User: The target is adenylyl-sulfate kinase from Marinomonas, possibly just one domain of it. Two sequences to start from.
Target: MTPCIWITGLSASGKSTFAQALKEKLDKQSVSSYILDGDELRKGLCSDLSLTPEDRSENIRRMAHVAKIVSNTGTIPICAIISPYINDRENARKLFEESNFIEIYLSTKIEVCAARDPKGLYMKAKQGKIKGMTGIDAPYEAPINPELTFDTAIEELDEMVNQLLEVLLRKKQLSTNTNAGALNHIL
Starting binder: MIEAEFKDPERKKKFNERYEKLLKKYVENGGLTPEEEEVLDILEDLLEQGDATFYIDDEIFDMLPN

A model of the two together, with the target as the first chain:
């Protein structure tokens, strides 16, 4: 079972950019990974789900179970999804052994995310065209004990990815139960 | 709890029907219009949102396939 990478944060905090940079680095090292995109799930596996809060939590539950299946194939699942509620993220965490779930909190403040606004959603919310934006009209519950916290307004992308790779190496060393030897395969 | 906010229940029903059509069109690789791509993007991001009232105005609603 490979570790699951779970990236949480506000819209426009940099989740997809981080996920892609991680995947590119893993590809260069011939480490198999797969980005699980909530948009793709809603277009197929989750296309039966409505807009209710229960069905939004069900989306997260289904993504976590897909990630577990992917992890069991020896491929690192990379989940990039807002996932605003602690309970939903903790339920996802429970599917994995302690060392095999890596929660990454992108703590970038809403003011920075709104200034980036790559999809124009924050502008539409400001204009009153939409409501329910996480961090504006809807709550975001920051992780209690994430493995890593990054502020993408301050930190360099390559440095953030390298810190995650160091965490992956440490957890692989503990999982192999050796003082030696096996660390080099991820980096 | 996040549901699409509409002034009347018939409009809520129409929203769900149009959204289902949008998803079917996407899955069948039916060539979404630029408006349909935009509204799909908006709704997918809103569907990731937490437990709050979900609202779209008439301009955005009209991007959905009829």
């Amino acid at each position: 079972m490979t570790p699951c990478i779970w990236i949480t944060g506000l819209s426009a905090s940099g989740k997809s950019t981080f996920a892609q940079a991680l995947k590119e680095k893993l590809d260069k090292q011939s480490v198999s990974s797969y980005i699980l995109d909530g948009d793709e799930l809603r277009k197929g596996l989750c296309s039966d789900l409505s807009l209710t809060p229960e069905d939004r939590s069900e989306n997260i539950r289904r993504m976590a179970h897909v990630a577990k299946i992917v992890s069991n194939t020896g491929t690192i699942p990379i989940c990039a999804i807002i996932s605003p509620y602690i309970n939903d993220r903790e339920n996802a965490r429970k599917l994995f052994e302690e060392s095999n779930f890596i929660e990454i909190y992108l703590s970038t403040k809403i003011e920075v995310c709104a200034a980036r606004d790559p999809k124009g959603l924050y502008m539409k919310a400001k204009q009153g065209k939409i409501k329910g934006m996480t961090g504006i009209d809807a709550p975001y519950e920051a992780p209690i004990n994430p493995e890593l916290t990054f502020d993408t307004a301050i930190e360099e992308l390559d440095e953030m990815v390298n810190q995650l790779l160091e965490v992956l190496l440490r957890k692989k060393q503990l999982s192999t139960n050796t003082n030696a030897g096996a660390l080099n395969h991820i980096l | 709890m996040i549901e699409a906010e509409f002034k009347d229940p018939e409009r809520k029903k129409k929203f769900n029907e149009r959204y289902e059509k949008l998803l079917k069109k996407y899955v069948e690789n039916g060539g979404l219009t630029p408006e349909e791509e935009e509204v799909l993007d908006i709704l997918e991001d809103l569907l990731e949102q937490g437990d709050a009232t979900f609202y779209i105005d008439d301009e955005i609603f009209d991007m959905l396939p009829n």
Everything said here about structure or binding comes from computed models judged at the interface, not from measurements.
First, D45E, L46E and Q49D together: the first two are on the binder's helix 3, the third in the loop after it. Is this variant a downgrade from the running best, which for now is the starting design?

Advisor: Yes, a predicted downgrade, so the starting design stays. Neither model gives a placement firm enough to read contacts from, so the interface can't explain the loss. The chemistry can still be described: D45E keeps its negative charge and gains length, L46E replaces a greasy side chain with a charged one, and Q49D turns a neutral amide into an acid.

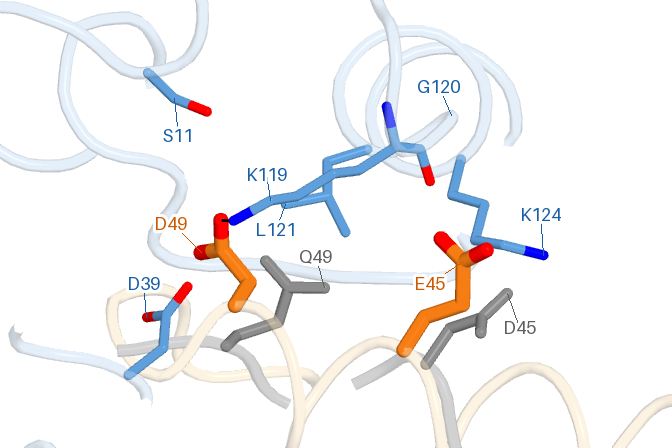
D45E and Q49D on the binder, old side chains gray and new ones orange, near the target's Asp39, Lys119, Leu121 and Lys124 in blue. Each close-up shows one of several predicted models, with close polar atoms joined by dashes; the text goes by what most predictions agree on, which may be fewer bonds.

User: Next, M1F at the binder's first residue, with Y55R and I56V in the loop before helix 4. Is that variant worth pursuing for binding?

Advisor: No, it is predicted to bind worse, and the starting design stays. Again the models are too uncertain to show what Tyr55 touched or what Arg55 does instead. Y55R is the most drastic swap, trading an aromatic ring for a positive charge, but with three changes at once the blame can't be assigned.

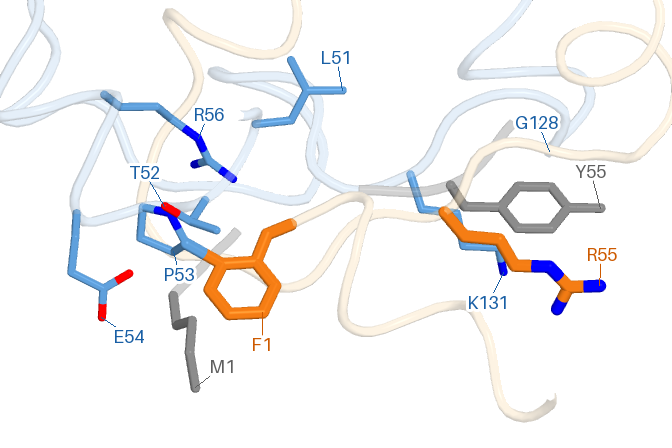
M1F and Y55R, with the target's Leu51, Pro53, Arg56 and Lys131.

User: Does combining E44R on helix 3 with the loop swaps Q49N and D57N make the association less stable?

Advisor: Yes, the modelled association becomes less stable, and the variant is dropped. E44R reverses a charge, D57N removes one, and Q49N only shortens an amide side chain. No contacts can be read with any trust on either side of the change, so which swap hurts remains open.

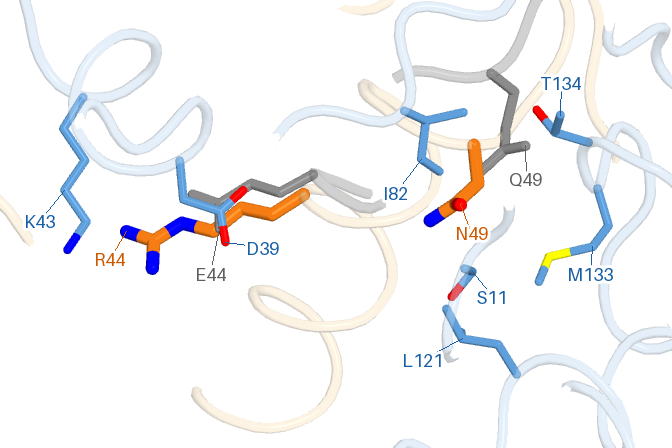
E44R and Q49N, with the target's Asp39, Lys43, Met133 and Thr134.

User: Hey, Q49D alone: good idea or bad idea for binding?

Advisor: Neither, really. Predicted binding holds about steady, and the swap isn't carried forward. This single change is still useful: on the starting design, an acid at position 49 costs little by itself. That makes Q49D an unlikely sole cause of the loss in the first variant, where D45E and L46E came with it.

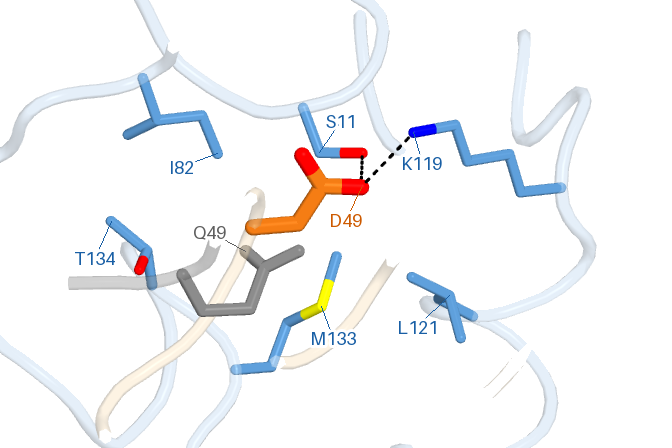
Q49D alone, with the target's Ser11, Lys119, Met133 and Thr134.

User: Q49D again, now with I42A on helix 3 and N66D at the binder's last residue. Tighter, looser or the same?

Advisor: Looser, by prediction, so the starting design remains the running best. Since Q49D alone was roughly neutral, suspicion shifts to I42A, N66D or the combination. I42A trims a sizeable greasy side chain to a small one, but the contacts are still unreadable and can't confirm that as the cause.

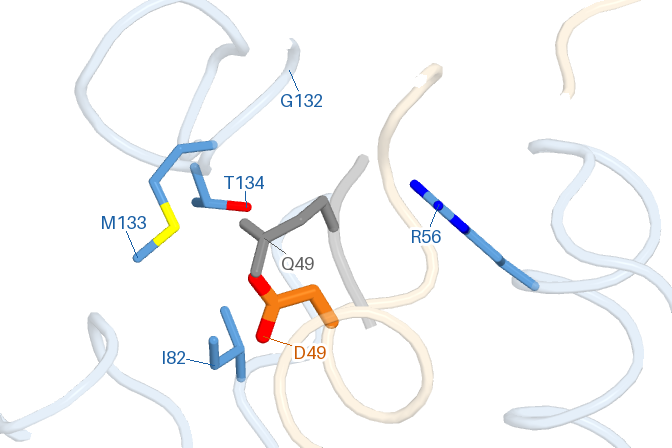
Q49D in the three-swap variant, with the target's Arg56, Gly132, Met133 and Thr134.

User: Does D51A, in the loop after helix 3, leave the binder's affinity intact?

Advisor: No, the predicted affinity increases, and D51A is carried forward. Asp51's contacts couldn't be read, but Ala51 can be placed: its backbone hydrogen-bonds to the target's Arg56, and it rests against the target's Gly132. Probably a small, uncharged side chain suits the spot beside that glycine better than an acid. This was a single swap, so the gain belongs to it.

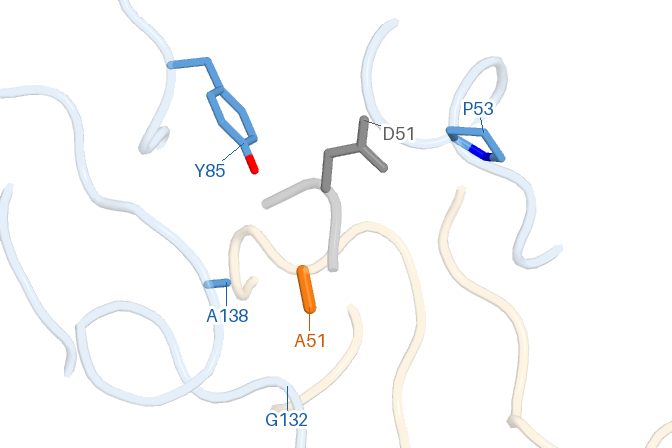
D51A, with the target's Pro53, Tyr85, Gly132 and Ala138.

User: On that new running best, take E44H on helix 3, Y55E in the loop and E59Y on helix 4. Should the variant be considered a downgrade?

Advisor: Yes, a large predicted downgrade; it is dropped. Before the change, Glu44 sits uncomfortably near the target's Asp39, a like charge. Tyr55 lies against the target's Lys129, Ile130 and Lys131 and shares a backbone-to-backbone hydrogen bond with Lys131, while Glu59 forms a salt bridge with Lys129. Afterwards no contact can be trusted. Losing Glu59's charge opposite a lysine may contribute, but the three effects can't be separated.

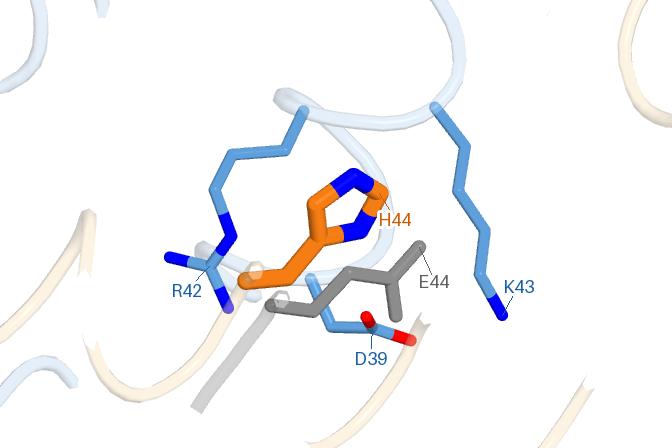
E44H, with the target's Asp39, Arg42 and Lys43.

User: Is L47A, on helix 3, worth pursuing for binding?

Advisor: Yes, it is predicted to bind better, and it is carried forward. The contacts don't explain why. Leu47 packs against the target's Arg42 and Leu51, and its backbone hydrogen-bonds to Arg56; Ala47 keeps only the Arg42 packing. The swap was made alone, so the gain is its own, even though the visible contacts shrink.

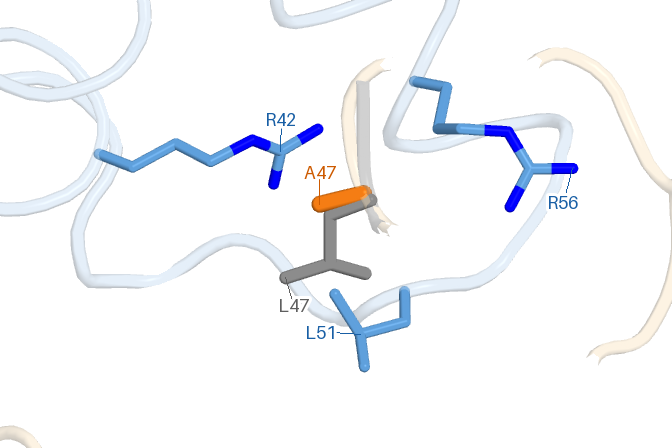
L47A, with the target's Arg42, Leu51 and Arg56.

User: Does the trio I2F on helix 1 with L40E and I42Q on helix 3 make the association less stable?

Advisor: Yes, much less stable in the models, and it is dropped. Ile2 had no lasting contact with the target, but Leu40 packs on the target's Lys43 and Ile42 on its Lys124. The variant's own contacts can't be read. One inference is that position 42 prefers a greasy side chain: both I42A and I42Q appear in losing variants, though never alone.

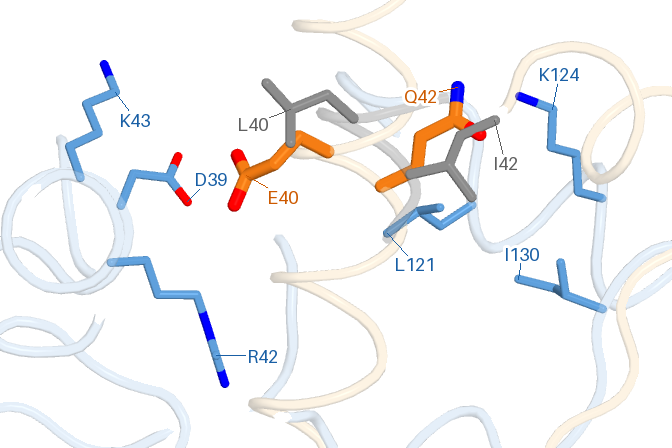
L40E and I42Q, with the target's Asp39, Lys43, Leu121 and Lys124.

User: Hey, L23N and V27I on helix 2, plus A52P in the loop: good idea or bad idea for binding?

Advisor: Good idea; predicted affinity rises, and all three are carried forward. Leu23 only grazed the target's Ser47, whereas Asn23 hydrogen-bonds to Arg42, a plausible benefit of a polar side chain there. Val27 had a faint contact with Lys43; Ile27 packs on Ser47. Pro52 still just brushes Pro53, losing Ala52's slight touch on Arg56. Elsewhere, Met1's backbone gains a hydrogen bond to Ser50, and Ile2 replaces Phe15 in packing on Leu51. The credit is shared.

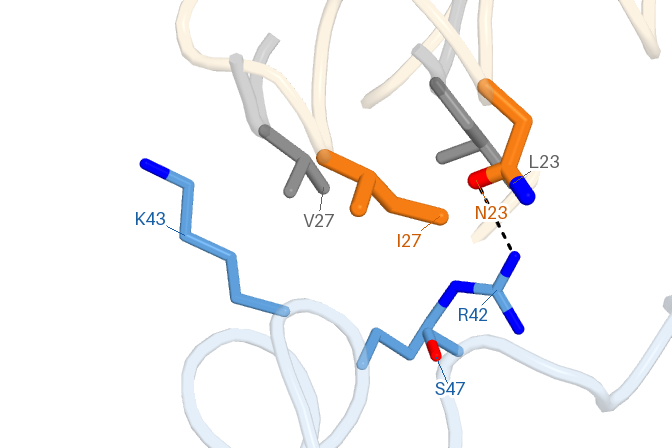
L23N and V27I, with the target's Arg42, Lys43 and Ser47.

User: Give a verdict on G50W, Y55H and D57Y, all in the binder's loops: tighter, looser or the same?

Advisor: Much looser, by prediction, and dropped. Gly50's backbone hydrogen-bonds to the target's Tyr85 and Thr134. Tyr55 covers Lys129, Ile130 and Lys131, and Asp57 packs on Lys129 while pairing with it backbone to backbone. None of this can be confirmed in the variant. Tryptophan's bulk in place of glycine is a likely problem, but the swaps weren't tested apart.

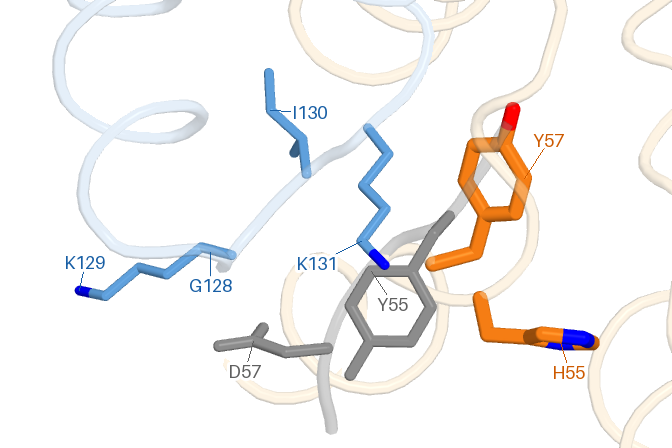
Y55H and D57Y, with the target's Gly128, Lys129, Ile130 and Lys131.

User: Does N29E on helix 2, with D45Q on helix 3 and Q49S in the loop, leave affinity intact?

Advisor: No, predicted affinity drops, and the variant is dropped. Glu29 turns Asn29's hydrogen bond with the target's Lys43 into a salt bridge, and the binder's Glu38 gains one with Lys124. Gln45 gives up Asp45's salt bridge and packing with Lys119, keeps Leu121 and hydrogen-bonds to Ser11. Ser49 keeps the backbone bond to Arg56 and adds side-chain bonds to Arg56 and Gly132's backbone, but loses Gln49's hydrogen bonds to Thr134. Leu46's packing on Ile130 and Gly50's bond to Thr134 also go. Perhaps the new charge pairs don't repay the losses around Thr134.

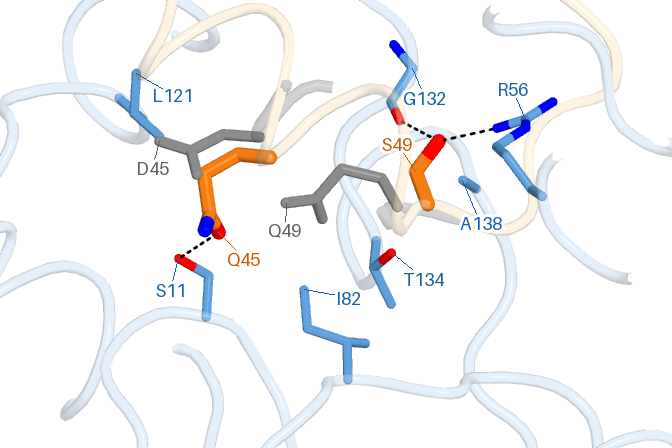
D45Q and Q49S, with the target's Ser11, Arg56, Leu121 and Thr134.

User: Now I2L on helix 1 with Q49D and A51D in the loop. Is this variant a downgrade from the running best?

Advisor: Yes, a large predicted downgrade, so it is dropped. In the running best, Ile2 packs on the target's Leu51, Gln49 hydrogen-bonds to Arg56 and Thr134, and Ala51 rests on Gly132. The variant's contacts are unreadable. A51D restores the acid whose removal helped earlier, so it is a reasonable suspect; Q49D was neutral alone, but on a different background.

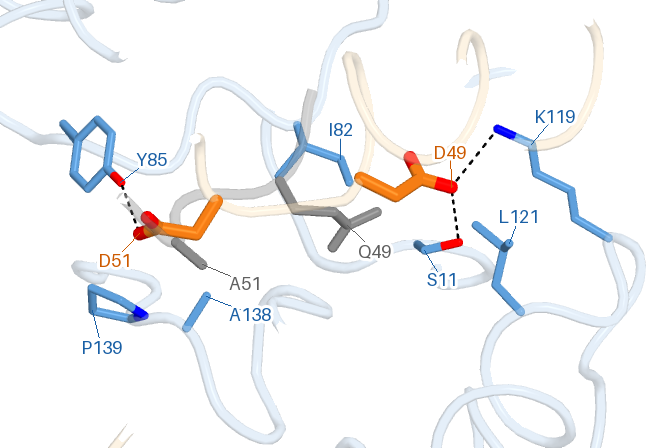
Q49D and A51D, with the target's Ser11, Tyr85, Lys119 and Leu121.

User: Is the variant with E20K on helix 2, T53S in the loop and I60Y on helix 4 worth pursuing for binding?

Advisor: Yes, it is predicted to bind better, and all three swaps are carried forward. Glu20 had no steady contact; Lys20 hydrogen-bonds to the backbone of the target's Asp48 and packs on Leu49 and Ser50. A positive charge plausibly suits the neighbourhood of that aspartate. Ser53 still makes only glancing contact, while Tyr60 extends Ile60's packing on Lys129 to Lys124. Phe15 and Asn16 gain contacts at Leu51 and Ser50, while Met1, Ile2 and Glu44 lose some. The swaps share the credit.

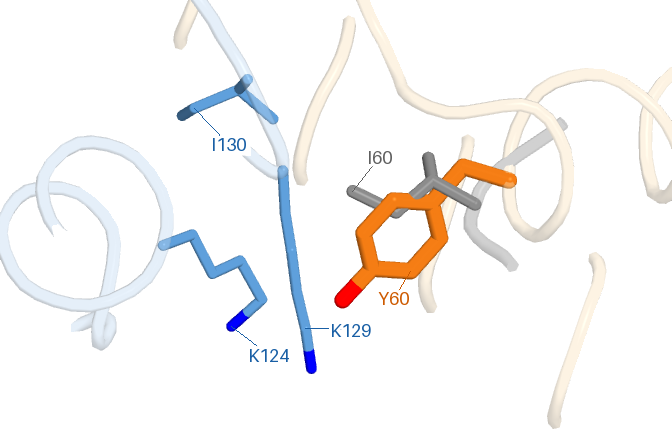
I60Y, with the target's Lys124, Lys129 and Ile130.

User: Does K12Q on helix 2, with D45A on helix 3 and D57E in the loop, make the association less stable?

Advisor: No, the modelled association becomes more stable, and the trio is carried forward. The contacts don't show why. Residue 12 has no steady contact before or after. Ala45 loses Asp45's salt bridge with the target's Lys119 but still packs on Leu121. Glu57 keeps the negative charge, the packing on Lys129 and the backbone pairing. Tyr60 even loses its packing on Lys129.

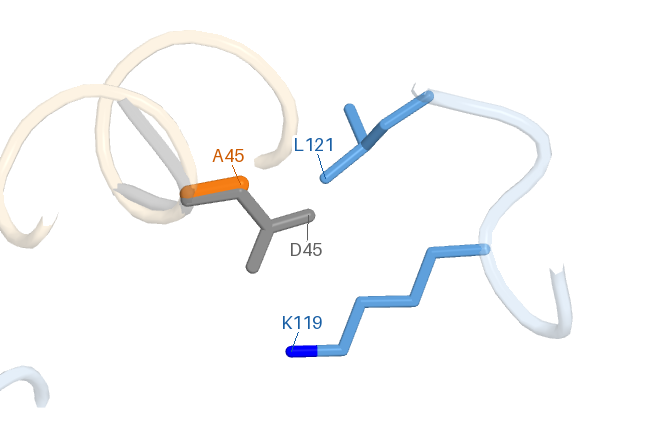
D45A, with the target's Lys119 and Leu121.

User: So which design comes out best overall?

Advisor: This last one, predicted to be far better than the start. It carries K12Q, E20K, L23N, V27I, D45A, L47A, D51A, A52P, T53S, D57E and I60Y.
Final binder: MIEAEFKDPERQKKFNERYKKLNKKYIENGGLTPEEEEVLDILEALAEQGAPSFYIEDEYFDMLPN

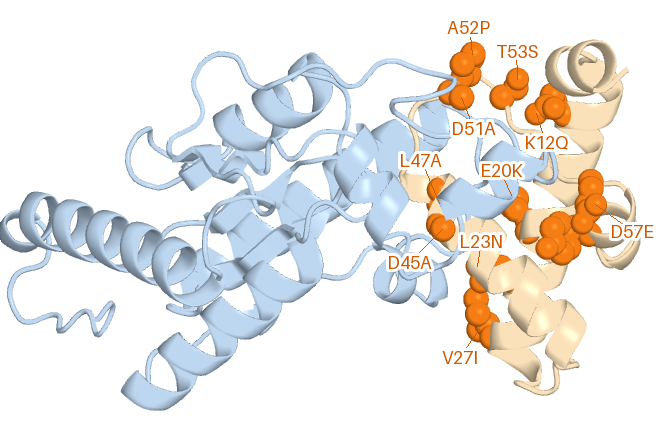
The whole final complex, target pale blue and binder pale orange, with the side chains that differ from the start as orange spheres.

User: What does this target want from a binder?

Advisor: The predictions favor three contact areas. On helix 2, polar or positive side chains suit the target's 42–52 stretch: Lys20 at Asp48's backbone, Asn23 at Arg42 and Lys43, with Asn16 and Tyr19 beside them and Phe15 on Leu51. On helix 3, position 42 seems to want a greasy residue against Lys124, while small alanines serve at 45 and 47; only L47A was tested alone.

In the loops, a small, uncharged residue is favored at 51, beside Gly132, and glycine at 50, whose backbone reaches Tyr85 and Thr134. Gln49 bonds with Thr134, though an acid there was tolerated once. Tyr55 covers Lys129 to Lys131; Arg, Glu and His there all appeared in losing variants, always with other swaps. Position 57 favors an acid beside Lys129: Asn and Tyr came with losses, Glu with a gain.

What to avoid, then, is an acid at 51, probably bulk at 50, and probably loss of the aromatic ring at 55 or the negative charge at 57. Nor is a salt bridge a guarantee: one gained at position 29 came with a predicted loss, and one given up at 45 came with a predicted gain.